# A helical minibinder against an archaeal MaoC-like protein

The target was a MaoC-like domain-containing protein from Archaea, possibly a single domain of it. Every structure here was modelled, and every statement about binding rests on a prediction, not a measurement.

Target sequence: MVNKIRAIEIKDFIGKKFFTRWSKVTQEEINKFADITKDHQFIHVNPERAKLSIYGKTVAHGFYVLSMLGFFTLQNGDTDSMQFYITDAKTIINYGFDKIRFISPVPAGSLIRDVSFISKVELVKRGMKFTSNHTIEIKGQEKPAVIADWINLLIL

Starting binder, 72 residues: SLEDFLEKLGVKEQLKKLTDKAKKKMKDKKAFEALKKKVDDYLDAASKGKMTEESAFMSAFDIVNALEDAID

Predicted complex (target, then binder):
């Protein structure tokens, strides 16, 4: 369900956690990402060589796992999804990140999800920045795949 | 309270930060004192509950714009 709110109502969501459903990271998806980004390192795309590596199988590109933040925010119909429609905004700009850490490799076939919350808002000249804290978890593992502080600029 | 509302939006922290930066960067000290007075008057009105949440938000936005314009 999309949260229809005005910009000032973002305050009501600061610290509120959202959990996505689990999604599988497949070898096919990894291979497609490799083709698009032209990053065909054997640890991603060559199962025979990767099984001899310290990972024991192929692993997803860290950037692929990070790029899934767009997918996680668009999980319509998931009541735990963090998706906002800001009714009084002209636009929302992907401003960037304050922090990204690639903590754990994601083997092909793993299930991942995003756990997120808005940690900070800041009034600026063109509107409002809001920072969301994201932890991309790997099912069955204590350490996450990725942690990131994602900044969006809401133009008012 | 109105102060709690503004605190959750980081308004007081942002106004302090930008006012400190404007003090360091503005050559026209009379213009700076005018901006500082706007900030101080806004915070005083907010502490006394003399604005609605919406008008407080819009006024803060206008003051932030003025401070950032002065710093640029």
């Amino acid at each position: 369900m999309v949260n229809k709110i005005r910009a000032i109502e973002i305050k009501d969501f600061i610290g509120k956690k959202f959990f996505t459903r689990w999604s599988k990271v497949t070898q096919e998806e990894i291979n497609k990402f490799a083709d698009i980004t032209k990053d065909h390192q054997f640890i991603h795309v060559n199962p025979e060589r990767a099984k001899l590596s310290i990972y024991g199988k192929t692993v997803a590109h860290g950037f692929y796992v990070l790029s899934m933040l767009g997918f996680f925010t668009l999980q319509n119909g998931d009541t735990d999804s963090m998706q906002f429609y800001i009714t009084d905004a002209k636009t929302i700009i992907n401003y960037g990140f304050d922090k990204i850490r690639f903590i754990s490799p994601v083997p092909a076939g793993s299930l991942i999800r995003d756990v997120s919350f808005i940690s900070k808002v800041e009034l600026v000249k063109r509107g409002m920045k809001f920072t969301s804290n994201h932890t991309i978890e790997i099912k069955g593992q204590e350490k996450p795949a990725v942690i990131a502080d994602w900044i969006n600029l809401l133009i008012l | 309270s109105l102060e709690d509302f503004l605190e959750k939006l980081g308004v007081k922290e942002q106004l302090k930060k930008l006012t400190d930066k404007a003090k360091k960067k503005m050559k026209d000290k009379k213009a700076f004192e005018a901006l500082k007075k706007k900030v101080d008057d806004y915070l005083d009105a907010a502490s006394k509950g003399k604005m609605t949440e919406e008008s407080a938000f819009m006024s803060a936005f206008d003051i932030v714009n003025a401070l950032e314009d002065a710093i640029d």

The binder sat against a target helix carrying Ile8 and Lys11 and a stretch of strand and loop running from Val121 to Met128. From binder helix 1, Phe5 and Leu9 both met target Lys11, while Gln14 and Lys17 of helix 2 made polar contacts with target Glu122. Helix 4 laid Phe57, Phe61 and Val64 along the strand and loop, flanked by salt bridges from Glu54 to target Arg6 and from Asp69 to target Lys125.

Each variant was made from the best design so far, called the reference, and compared with it.

## Where helices 1 and 4 meet the target

K8W, in helix 1, ranked lower than the starting design. Binder Lys8 had only grazed target Lys11, Ile14 and Val121, and with tryptophan the complex could not be modelled with confidence. The rigid indole may have been harder to accommodate than a flexible lysine.

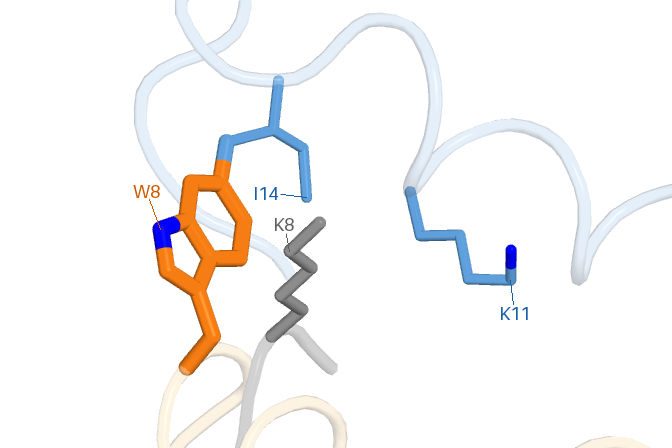
K8W beside target Lys11 and Ile14, with the old side chain in gray, the new one in orange and target residues in blue. Here and below, any dashes link polar atoms that lie close in one sampled model; the text goes by what most predictions agree on, which may be fewer bonds.

A60L, in helix 4, was predicted to diminish binding. Binder Ala60 had lightly touched target Leu123, and the leucine variant had no reliable placement. What looked like a gap may have been too small for a branched side chain.

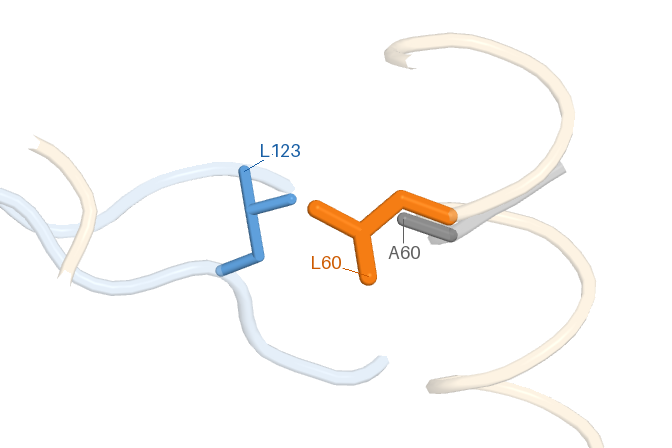
A60L beside target Leu123.

F57S ranked worse. Binder Phe57 had rested against target Ile8, Leu123, Met128 and Leu156, and without it the binding mode became uncertain. A small, polar serine presumably left this hydrophobic patch uncovered.

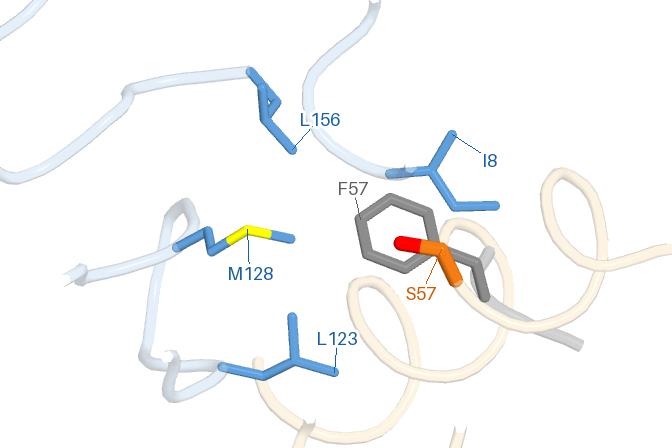
F57S with target Ile8, Leu123, Met128 and Leu156.

L9F was predicted to boost binding greatly and became the reference. Binder Leu9 had met target Lys11 and Val121; the phenyl ring kept both and also reached Ile8, Glu122, Leu123 and Met128. Nearby, binder Lys8 settled against target Lys11, and binder Asp4 formed a salt bridge with it, though at the price of approaching target Asp12. The broader nonpolar contact apparently outweighed the losses, which included binder Lys17's salt bridge to Glu122 and Phe57's contact with Met128.

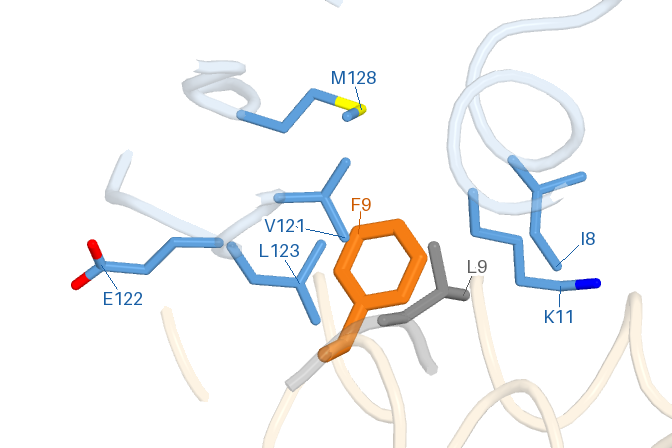
L9F among target Ile8, Lys11, Val121, Glu122, Leu123 and Met128.

Together, F9P and F57L ranked far lower, with no dependable model of the complex. Both binder rings facing target Ile8 and Leu123 were gone, and proline could also have distorted helix 1. The two effects could not be separated.

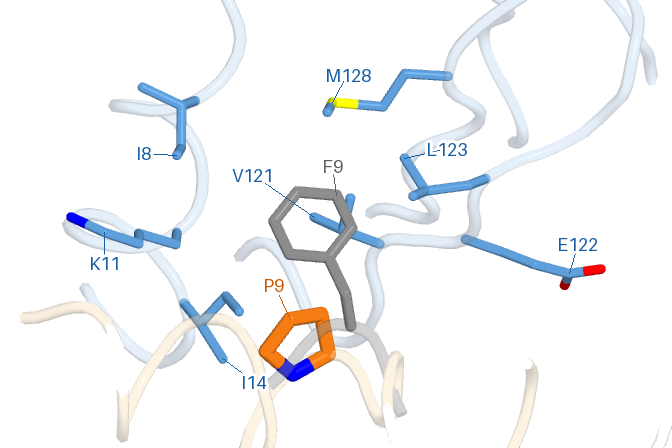
F9P with target residues including Ile8, Lys11, Val121 and Leu123.

## Around the hydrophobic patch

The pair Q14Y and E54Y was expected to give a much weaker binder. Binder Tyr14 leaned on target Leu123 but lacked the glutamine's hydrogen bond to its backbone. Binder Tyr54 lay against target Arg6 and hydrogen-bonded to Asp88, giving up the salt bridge to Arg6. The new contacts seemed poor compensation, though neither mutation was tested alone.

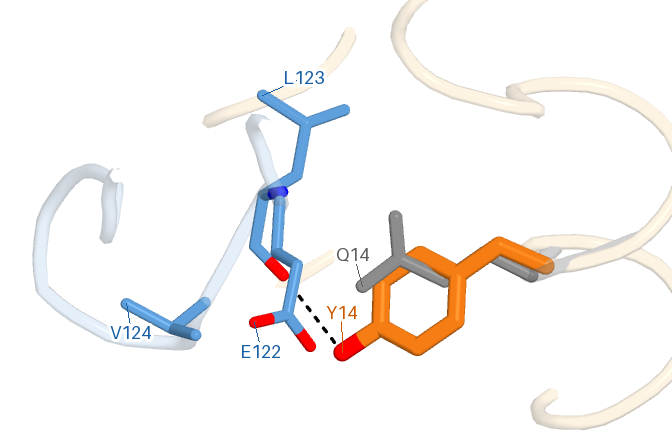
Q14Y beside target Glu122, Leu123 and Val124.

Combining K8Y with F61Y ranked far worse and left the binder's position unresolved. In the reference, binder Lys8 lay against target Lys11 and Ile14, and Phe61 against target Arg126, Gly127 and Leu156. A ring at position 8 echoed K8W, but the added hydroxyl at 61 could also have contributed.

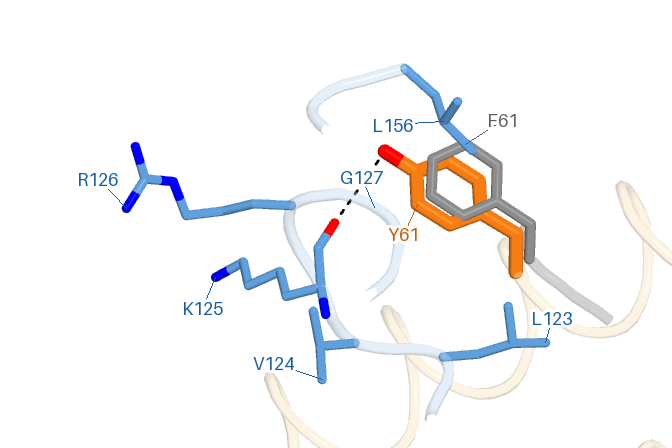
F61Y beside target Leu123 through Gly127 and Leu156.

E68L, late in helix 4, was predicted to impair binding. The leucine kept the glutamate's contact with target Lys125 and added Val124, while binder Val64 lost its own contact with Val124. Little packing was gained overall, and removing a negative charge near the lysine probably cost more.

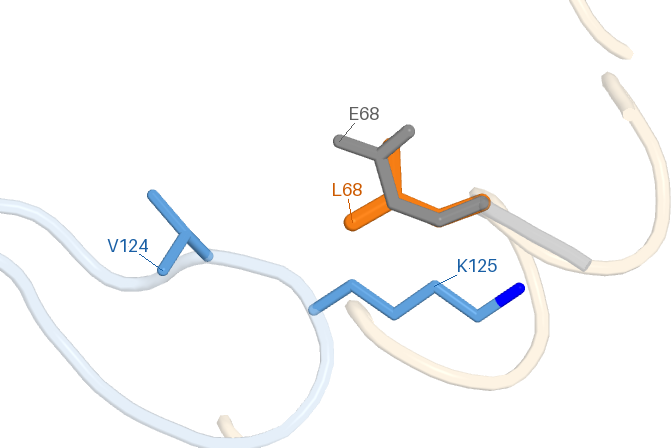
E68L beside target Val124 and Lys125.

T19V with E54D ranked higher, and both mutations were carried forward. Binder position 19, in helix 2, had no lasting target contact with either residue. The shorter Asp54 kept the salt bridge to target Arg6, while binder Phe61 slipped away from target Leu156. These contacts did not explain the gain or assign it to either mutation.

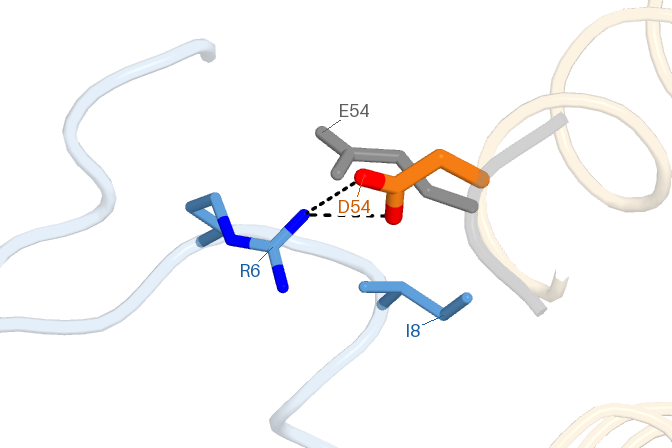
E54D beside target Arg6 and Ile8.

## Facing the target's helix and strand

E53Y, in helix 4, was predicted to diminish binding sharply. In the reference, binder Glu53 lay against target Ile8 and formed a salt bridge with Lys11. Tyrosine removed the charge and added bulk, either of which might explain why no trustworthy complex emerged.

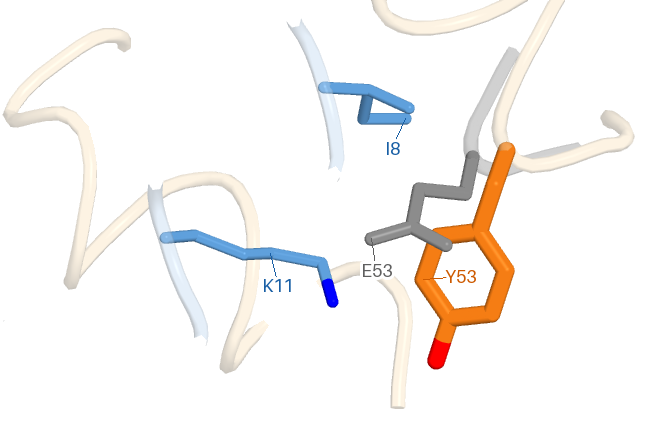
E53Y beside target Ile8 and Lys11.

F9Q ranked far lower, and its docking was uncertain. The binder's phenyl ring had covered target Ile8, Val121, Leu123 and Met128, a nonpolar surface that would offer an amide few hydrogen-bonding partners.

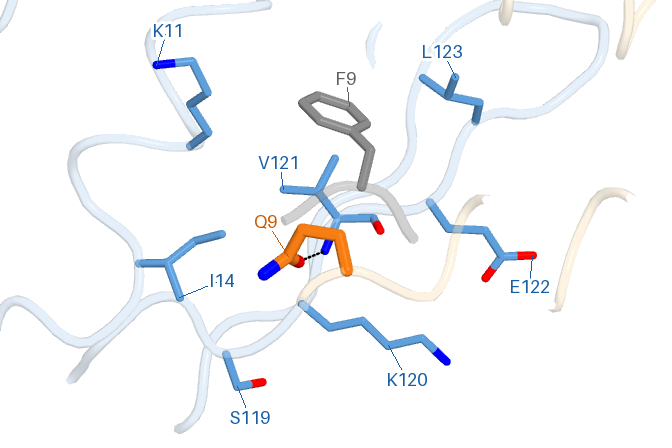
F9Q with target Lys11, Ile14 and Ser119 through Leu123.

E53Y returned alongside F61Q, and the variant ranked far worse, again without a credible placement. It gave up the salt bridge to target Lys11 and the ring against target Arg126 and Gly127. Because E53Y alone had a similar result, little could be inferred about glutamine at 61.

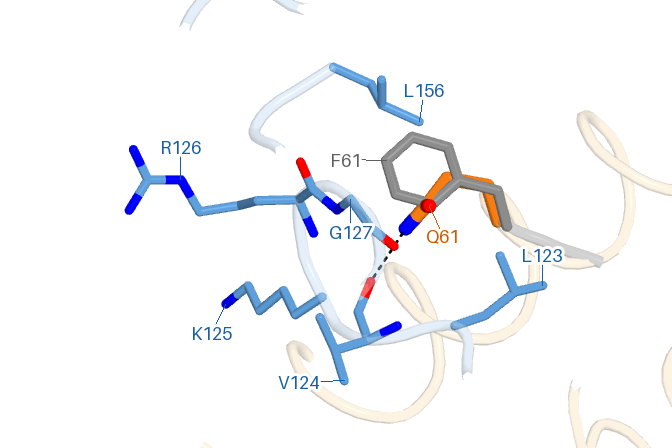
F61Q beside target Leu123 through Gly127 and Leu156.

F9L, which restored the starting residue, was expected to make a much weaker binder. No confident model replaced the ring's broad contact with the target helix and strand. Leucine had earlier reached only target Lys11 and Val121, suggesting that hydrophobicity without enough reach was insufficient here.

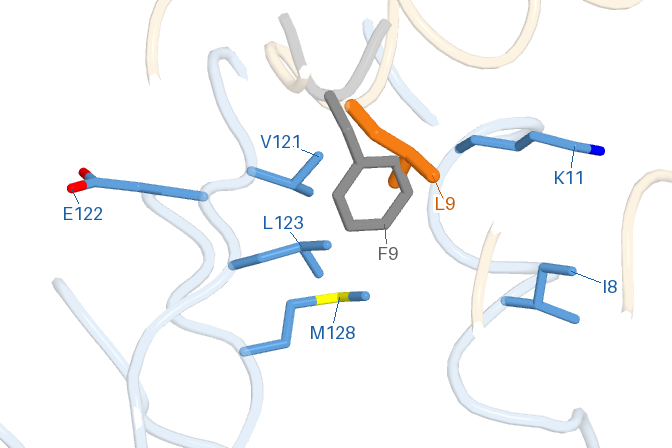
F9L among target Ile8, Lys11, Val121, Glu122, Leu123 and Met128.

The double mutation F57Y and F61A ranked far lower, leaving the arrangement of the chains in doubt. A hydroxyl at binder position 57 might have been buried against target Ile8, Leu123 and Leu156, while alanine at 61 removed most of the side chain facing target Arg126 and Gly127. Either could have been responsible.

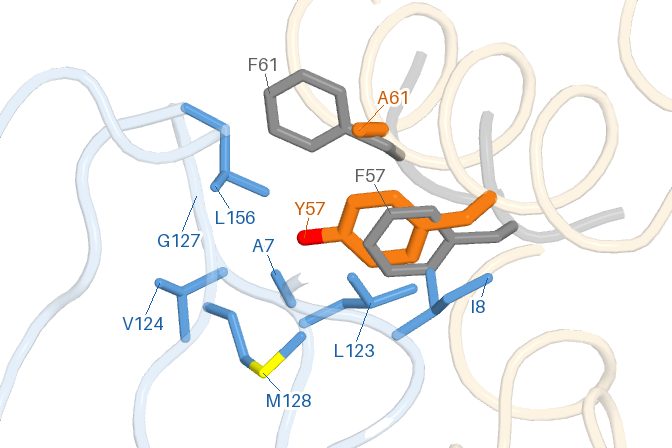
F57Y and F61A with target residues including Ile8, Leu123, Gly127 and Leu156.

F9Y, together with the reversion V19T, was predicted to impair binding severely, and the binder could not be placed reliably. Binder Val19 had no steady target contact, so an unsatisfied hydroxyl near target Val121, Leu123 and Met128 was a plausible cause. An indirect effect of position 19 could not be excluded.

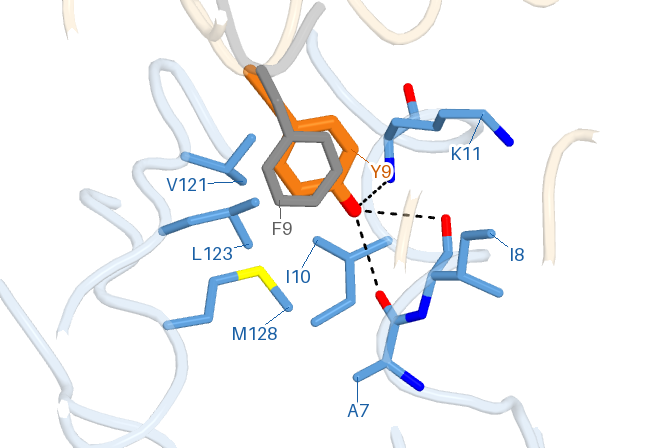
F9Y with target residues including Ile8, Lys11, Val121, Leu123 and Met128.

## The target's loop and the adjoining strand

D72K, at the binder's C-terminus, ranked worse. Asp72 had formed a salt bridge with target Lys125, whereas the lysine put two positive charges close together, probably turning attraction into repulsion. Binder Phe9 also lost contact with target Ile8.

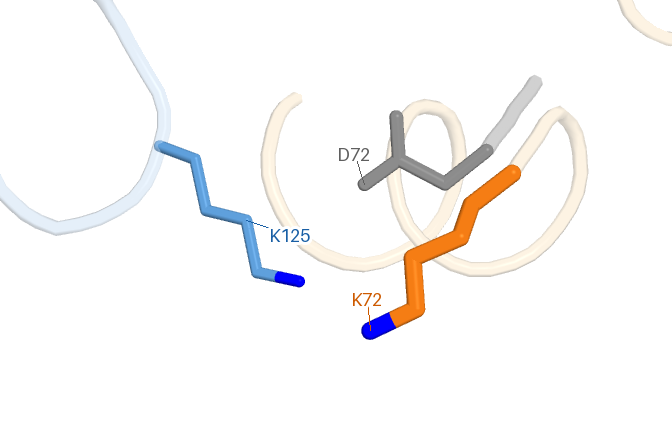
D72K beside target Lys125.

F61M ranked about the same, so the reference was kept. The methionine exchanged the ring's contacts with target Arg126 and Gly127 for one with Leu156, and binder Glu53 drew closer to target Lys11. An aromatic side chain appeared dispensable at 61.

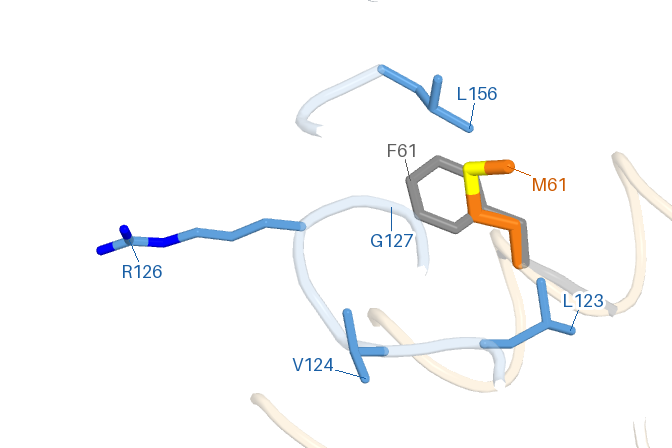
F61M with target Leu123, Val124, Arg126, Gly127 and Leu156.

F61L was predicted to improve binding and became the reference. Leucine let go of target Arg126 but touched both Gly127 and Leu156, and binder Phe57 regained target Met128. Binder Phe9 lost target Ile8, and binder Asn65 no longer rested on Lys125. The compact, branched side chain may have fitted between Gly127 and Leu156 better than phenylalanine or methionine.

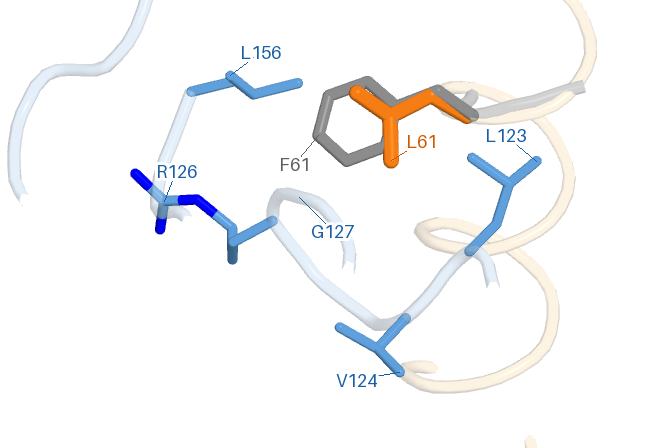
F61L with target Leu123, Val124, Arg126, Gly127 and Leu156.

F9A ranked far lower. Where the binder's ring had pressed against target Lys11, Val121, Glu122, Leu123 and Met128, the methyl group only brushed Lys11, Ile14 and Val121. Binder Asp4 and Lys8 also lost target Lys11, and Glu53 lost Ile8, suggesting that Phe9 helped seat its neighbours.

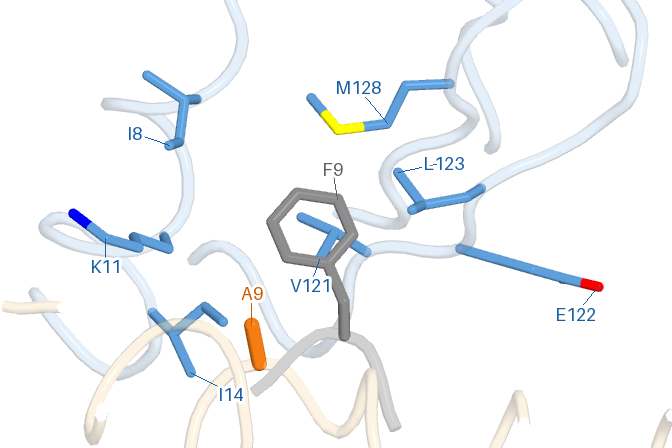
F9A with target residues including Lys11, Ile14, Val121, Leu123 and Met128.

## What the target wants from a binder

The best design carried L9F, T19V, E54D and F61L. It ranked far higher than the start, and its interface was predicted with confidence.

Final sequence: SLEDFLEKFGVKEQLKKLVDKAKKKMKDKKAFEALKKKVDDYLDAASKGKMTEDSAFMSALDIVNALEDAID

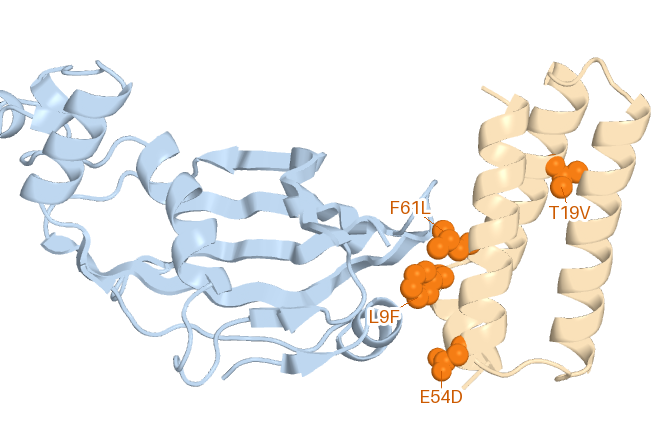
The final complex, with the target in pale blue, the binder in pale orange and side chains differing from the start as orange spheres.

The predictions favored a hydrophobic centre built on binder Phe9 and Phe57, covering target Ile8, Val121, Leu123, Met128 and Leu156 between them. The evidence was clearest at position 9, where leucine, alanine and glutamine each ranked far below phenylalanine. At 61 they preferred a medium-sized nonpolar residue, leucine, against target Gly127 and Leu156.

Around that centre, the models favored acidic binder residues facing the target's positive charges: Glu53 at Lys11, an acid at 54 for Arg6, and an acidic end of the chain, including Glu68 and Asp72, near Lys125. Binder Gln14 kept its hydrogen bond to the backbone of target Leu123, though its value was never isolated.

The predictions argued against aromatic bulk at binder positions 8 and 53, leucine in place of Ala60, serine at 57 and a positive charge beside target Lys125. Tyrosine at 9, 57 or 61 also appeared only in lower-ranked variants, but always with a second mutation, so that caution was less certain.